Engineer: The target is the mannose/fructose/sorbose family PTS system IIA component from Helcococcus kunzii.

Target sequence: MKLVICTHGKSAKELLESAEMIAGKQDNVVSLDFTDGCDLEELKSNLKKEILGDNNSVIVMVDLKGGTPFNLAFPFVIEKENCQMITGVNVAMLIEFFLSRTSIESIDQLVDSVIECGKESIDKISNLNQDKENEIFDDGI

Starting antibody Fv, numbered sequentially along each chain: VH: EVQLQQSGAELVRPGALVKLSCKASGFTLKFFPIHWVKQRPEQGLELIGWIFPLFGKAIYDPKFQDKASITADTSSNTAYLQLSSLTSEDTAVYYCARKLGYALDYWGQGTTLTVSS VL: DIKMTQSPSSMSASLGESVTITCKASRDIDIYLSWYQQKPWKSPKTLIYYASNLYDGVPSRFSGSGSGQDYSLTISSLESDDTATYYCLQLAYQLLTFGSGTKLELK

A model of the two together, with the target as the first chain:
């Protein structure tokens, strides 16, 4: 299973490096940056090459639904058999992908697992929530 | 005071199954990769695999893929190593260790497993 | 699969001498290497991380160096307490790999 990451700015590369601090260095992954002043035809050509030029199943992760990375990748994702795109990429999604892609062979199941992990990784941490979780009052114990 | 407290020594017969424990104190196990390391008598250190309980995923060295099962129970703050189909080659000391950044910064005291007929 | 070639496998040295232990990785591990000391019947202890950074509480006579594929641990002014087996560990990849170990004995 191949991964293509494409984001605004340099965050595709930096998100990959952050995930690799936990999951270790990864093969079969490409980061493509949409930077200010970027040649859009070159970026589109690289996306086409990395998505369509590979016989493996491909997952594409982008930062923003409807952003330039999303719009440039979308036609190639729709054209390719066994390809899916995930929006709103975060570090937890990348870690889940790298830890699971060797044990989950179904692209649908892997994508569902990655999305669920990404959503569950987002949480509010505060002193007020800690007090409620630790209070026996509501539990009656 | 960060500690990893491992279960006591085991003496078992060939073909048996054993489950070793590694209880964390002074930190929340859920948020750290926990590694299991094998050391046979007079031999070096060998990675079995690791688990990151937050992601619920265990990764194994291929040599141990069919031998070991690594799990964690976040409610008891405890990681486990299960070894199956035991042979004399499984006689070793087994360590658990916490990874922080790019080091195994805290190690359990080790559990001695002896497989004897 | 990353192979770590550690040498020598054993060595003897006198008090006050300086010794160097080497590890070579089969691929570039970009300073993601740590060193451990293990005394008989005890669990390993961290000495060095990031190839050259001393772990808290480790004497300054221990030092690490290297980059890419080649790394070394130097112990200067050897003390009797330094009798142990030393291991390198690569942490660059998903599966960690230990060196085979270096048994150090003092005369």

Analyst: All structures and binding outcomes here are model predictions, so experiments might show something different.

Engineer: Following heavy F55Y+I59F, how does binding compare with the starting design?

Analyst: It is predicted to be far worse. Heavy F55, in CDR-H2, originally sits against target A92, I95, L99 and C117, and heavy I59 against L99. A hydroxyl or extra bulk may suit this nonpolar patch poorly, but the variant has no reliable pose to confirm that.

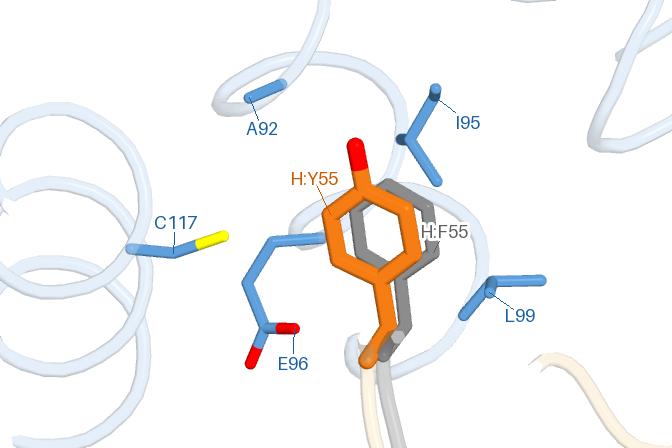
Heavy F55Y near target A92, I95, L99 and C117, with the old side chain gray, the new orange and the target blue. Only one of the repeated predictions is pictured each time, with dashes for its possible hydrogen bonds; the text follows the consensus of the predictions, so the two can differ.

Engineer: Does heavy F52Y+I59M with light Q94N retain, exceed or fall short of the starting binding?

Analyst: It falls far short in the prediction. The original residues touch target I22, L99 and A23, respectively. Their replacements cannot be placed with confidence, so the cause stays open.

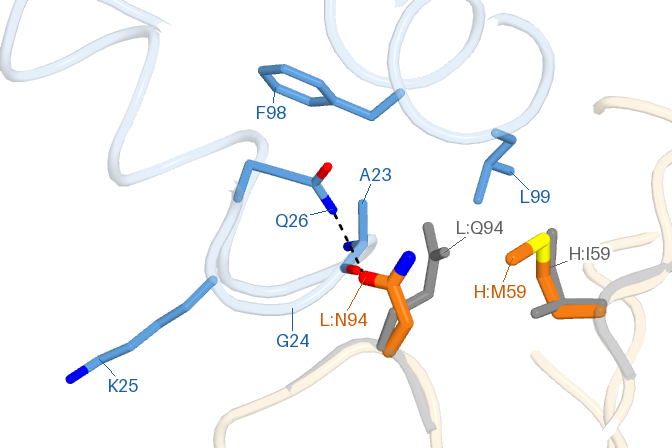
Light Q94N and heavy I59M near target A23 and L99.

Engineer: Will heavy F55Y+I59L+Y102V engage the target more strongly?

Analyst: No, much less strongly, the model predicts, again without a dependable pose. Besides altering the contacts around target L99, this removes the CDR-H3 ring that rests on target M21. Both F55Y variants fare badly, though neither isolates that change.

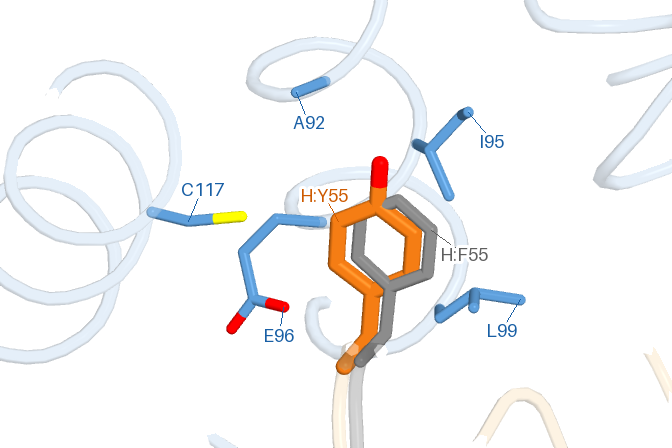
Heavy F55Y near target A92, I95, L99 and C117.

Engineer: What does heavy F55W with light Y93F do to affinity?

Analyst: It lowers predicted affinity sharply. Tryptophan may be too large for heavy F55's site, while light Y93, which lies against target K25, loses its hydroxyl. The new arrangement is too uncertain to separate these effects.

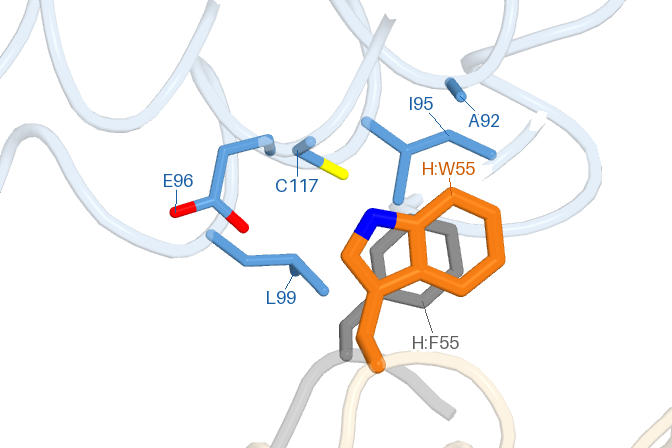
Heavy F55W near target A92, I95, L99 and C117.

Engineer: What is the expected outcome of heavy F52Q+F55G with light Y93R?

Analyst: Binding is likely impaired, and no trustworthy pose emerges. The heavy chain gives up two rings that cover nonpolar target residues, including I22 and I95. Light R93 could also bring positive charge near target K25.

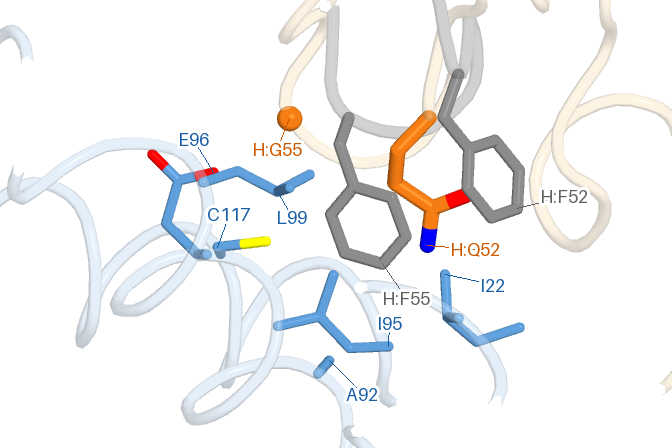
Heavy F55G+F52Q near target I22, I95 and L99.

Engineer: Will the target be bound less tightly after heavy F52L+K99R with light A92K?

Analyst: Yes, less tightly, by prediction. Heavy L52 only grazes target I22, where phenylalanine nestles, and heavy 99 stays marginal. Light K92 keeps the backbone hydrogen bond to target K25 and adds packing there, but light Q94 loses target A23. Poorer nonpolar contact may outweigh the gain.

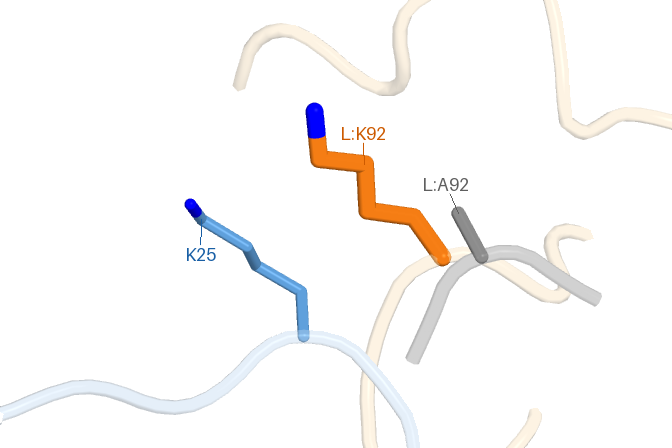
Light A92K beside target K25.

Engineer: Following heavy Y102F with light A92D, how does binding compare with the start?

Analyst: It comes out far worse in the model. Heavy Y102 originally touches target M21, and light A92 bonds to target K25 backbone to backbone. Aspartate might seem a good partner for that lysine, but no credible pose supports the pairing.

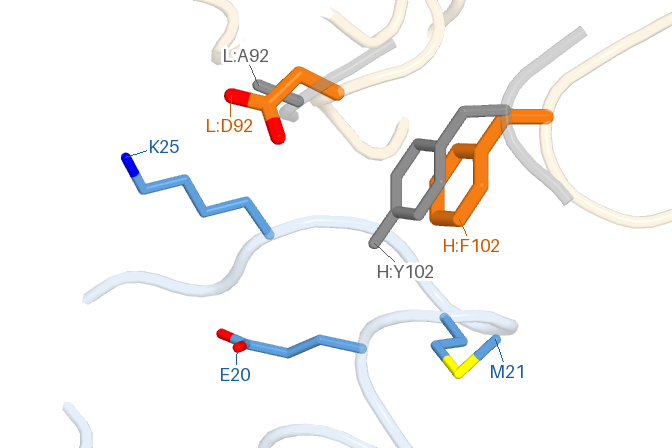
Light A92D and heavy Y102F near target K25 and M21.

Engineer: Does heavy G26V with light Q94P retain, exceed or fall short of the starting binding?

Analyst: It is predicted to exceed it, and becomes the best design so far. Light 94, in CDR-L3, shifts its contact from target A23 to G24. Heavy 26 has no stable contact before or after. Both changes restrict backbone freedom and might steady their loops, but neither can be credited alone.

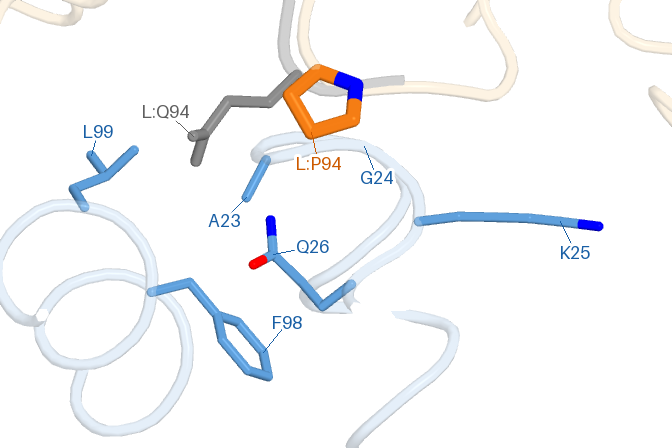
Light Q94P near target A23 and G24.

Engineer: Building on that, will heavy K30H+F31T+F52W engage the target more strongly?

Analyst: No, the computed binding is much weaker. Heavy F31, in CDR-H1, now lies on target F137, whereas threonine merely brushes target I141. Heavy W52 keeps target I22 and adds I95, but heavy F55 loses target E96. Heavy 30 makes no lasting contact either way. Losing the ring at 31 plausibly contributes.

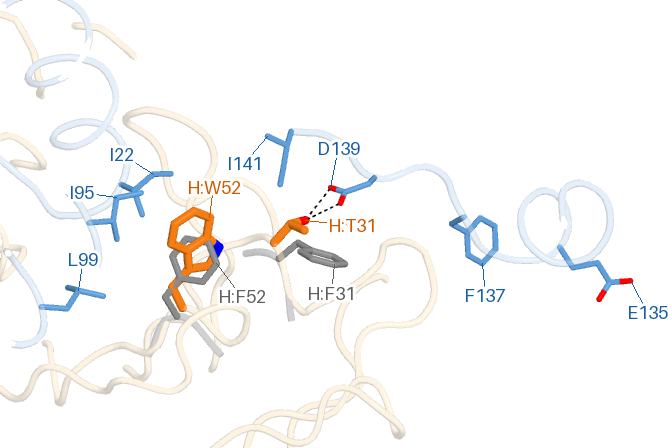
Heavy F52W+F31T near target I22, I95, F137 and I141.

Engineer: What does heavy F31Y+G101V do to affinity?

Analyst: It raises predicted affinity, giving a new best design so far. Heavy Y31 keeps target F137 and adds packing and a hydrogen bond with E135, a natural partner for its hydroxyl. Heavy V101 covers target M21 and I141, where glycine hardly reaches M21. Heavy T28 and F32 also gain contacts on the target's C-terminal tail. Together these seem to outweigh heavy K99 and Y102 losing their hold on M21.

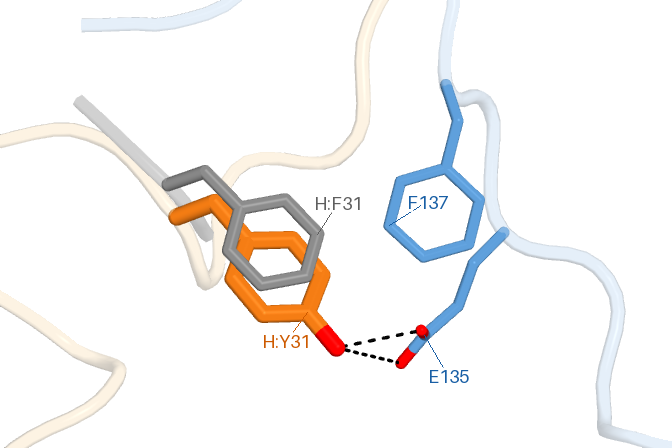
Heavy F31Y beside target E135 and F137.

Engineer: What should we expect from heavy T28I+Y31N against that design?

Analyst: Binding is likely to be severely impaired. Heavy T28 touches target E135 and hydrogen-bonds to the backbone of I136, while isoleucine, lacking a hydroxyl, only leans on I136. Heavy N31 keeps none of tyrosine's contacts, perhaps because it is too short.

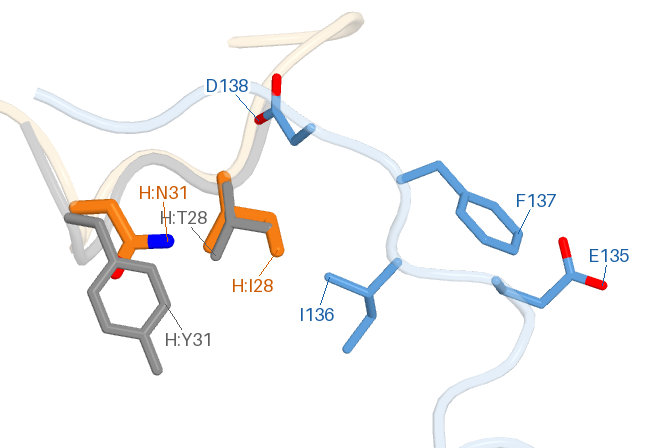
Heavy T28I+Y31N near target E135, I136 and F137.

Engineer: Will the target be bound less tightly after heavy F32M+P33D?

Analyst: Yes, far less tightly in the model. Heavy F32 spans target D139, G140 and I141, but methionine keeps only G140. Heavy P33 sits against target I141, which aspartate scarcely reaches, and the salt bridge from heavy R98 to target D139 disappears. A negative charge probably suits this acidic tail with its nonpolar tip poorly.

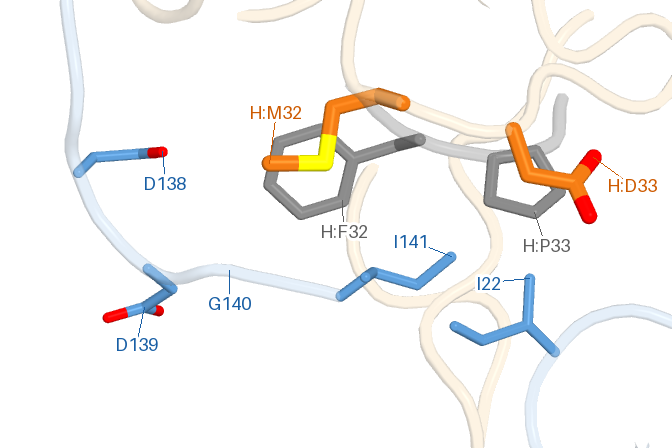
Heavy F32M+P33D near target D139, G140 and I141.

Engineer: Following heavy V26M+T28I, how does binding compare with the best design so far?

Analyst: The prediction is worse. Heavy 26 loses its faint touch on target I136, and heavy I28 makes no steady contact. Even the unchanged heavy Y31 lets go of target E135 and F137, suggesting that T28 helps hold the tail in place.

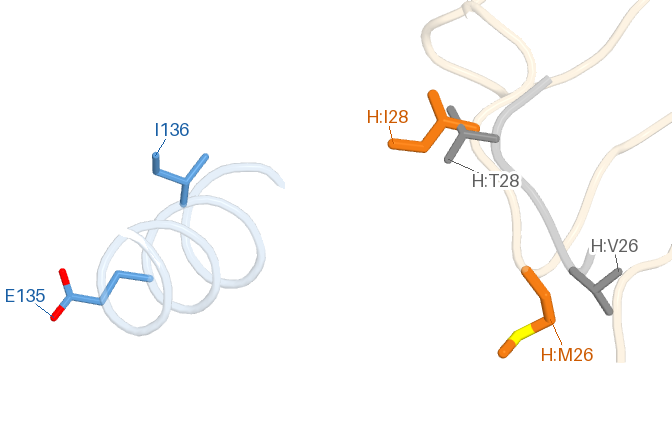
Heavy T28I+V26M near target E135 and I136.

Engineer: Does heavy K57R with light Y50K+L91V retain, exceed or fall short of the best design so far?

Analyst: It exceeds it in predicted binding and takes its place. Heavy R57 keeps lysine's packing on target L99, adding a salt bridge with E96 and hydrogen bonds to S100 and S113. Its broad guanidinium group can serve several partners at once. Light 50 loses a marginal touch on target M21, and light 91 stays out of steady contact. Arginine is the likeliest contributor, though it is not isolated, and the gain comes despite heavy D105 nearing the like-charged target D139.

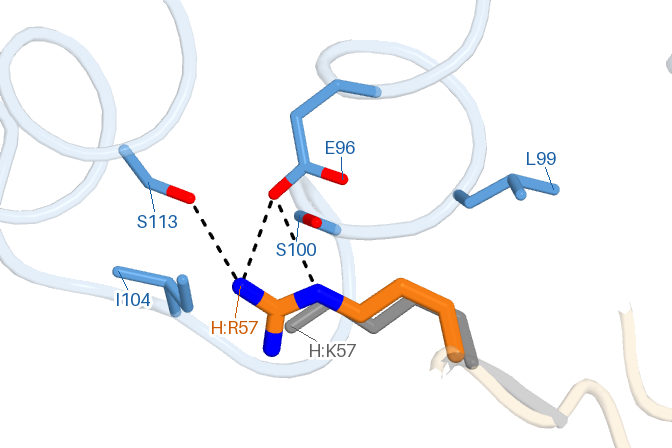
Heavy K57R near target E96, L99, S100 and S113.

Engineer: From there, will heavy R57K+L100G engage the target more strongly?

Analyst: No, less strongly, according to the model. Lysine holds target E96, L99 and S100 here, but misses S113. Heavy 100, already peripheral, stops brushing target G140. Heavy T28 loses its packing on target E135, and heavy V101 on M21. New contacts from heavy Y31 and F52 to target I141, and relief of the D105 charge pairing, apparently do not compensate.

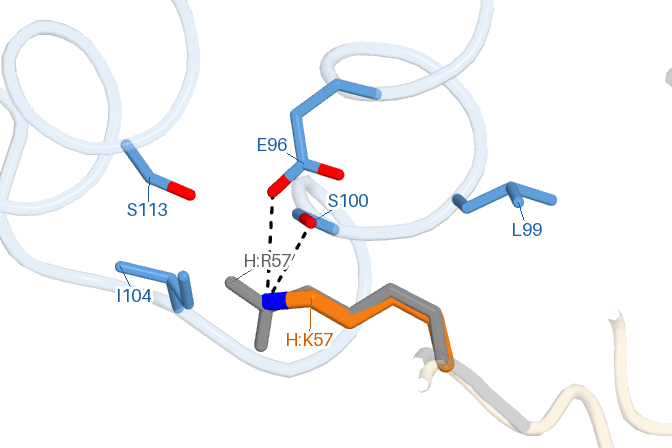
Heavy R57K near target E96, L99, S100 and S113.

Engineer: What does heavy T28N+K30Y do to affinity?

Analyst: It lowers the computed affinity. Heavy N28 loses the hydrogen bond to target I136 and only skims E135. Heavy K30 forms a salt bridge with target E135 in the best design so far, which uncharged tyrosine cannot replace. Heavy Y31 also stops packing on E135.

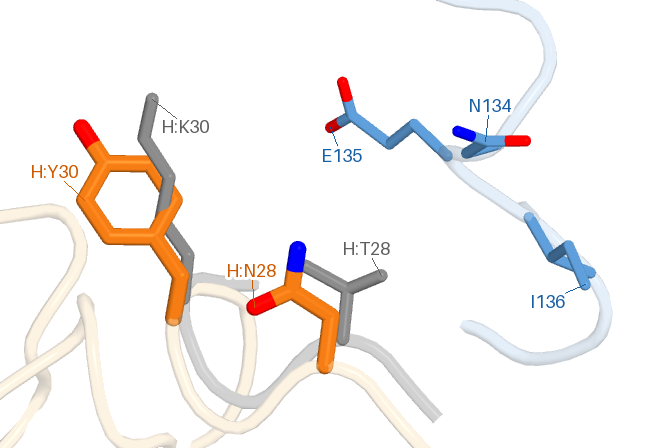
Heavy T28N+K30Y near target E135 and I136.

Engineer: Which design is best overall?

Analyst: The one carrying heavy G26V+F31Y+K57R+G101V and light Y50K+L91V+Q94P. It is predicted to bind far better than the start, with a confidently modelled interface.

Final sequence: VH: EVQLQQSGAELVRPGALVKLSCKASVFTLKYFPIHWVKQRPEQGLELIGWIFPLFGRAIYDPKFQDKASITADTSSNTAYLQLSSLTSEDTAVYYCARKLVYALDYWGQGTTLTVSS VL: DIKMTQSPSSMSASLGESVTITCKASRDIDIYLSWYQQKPWKSPKTLIYKASNLYDGVPSRFSGSGSGQDYSLTISSLESDDTATYYCLQVAYPLLTFGSGTKLELK

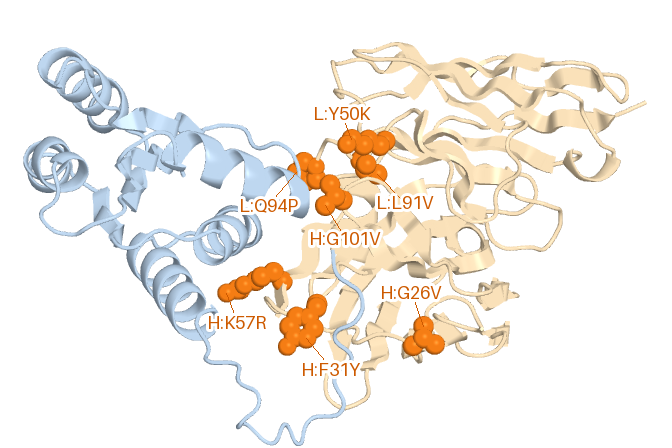
The final complex, with the target pale blue, the binder pale orange and side chains that differ from the start as orange spheres.

Engineer: What does this target want from a binder?

Analyst: The predictions favor nonpolar cover for its helices: heavy F55 over target A92, I95, L99 and C117, heavy W50 and I59 on L99, heavy F52 on I22, and heavy V101 on M21. Heavy R57 serves the polar rim at target E96, S100 and S113, while light A92, Y93 and P94 meet the target's G24–K25 loop.

On the target's tail, they favor hydrogen-bond donors and positive charge, with heavy T28, K30 and Y31 around E135 and heavy R98 at D139. Rings at heavy 31, 32 and 33 cover target F137 and I141.

They disfavor variants that replace heavy F52, F55 or T28, remove the ring at heavy 31 or 32, or put an acid at heavy 33. Since changes always come in groups, each single-position preference remains an inference.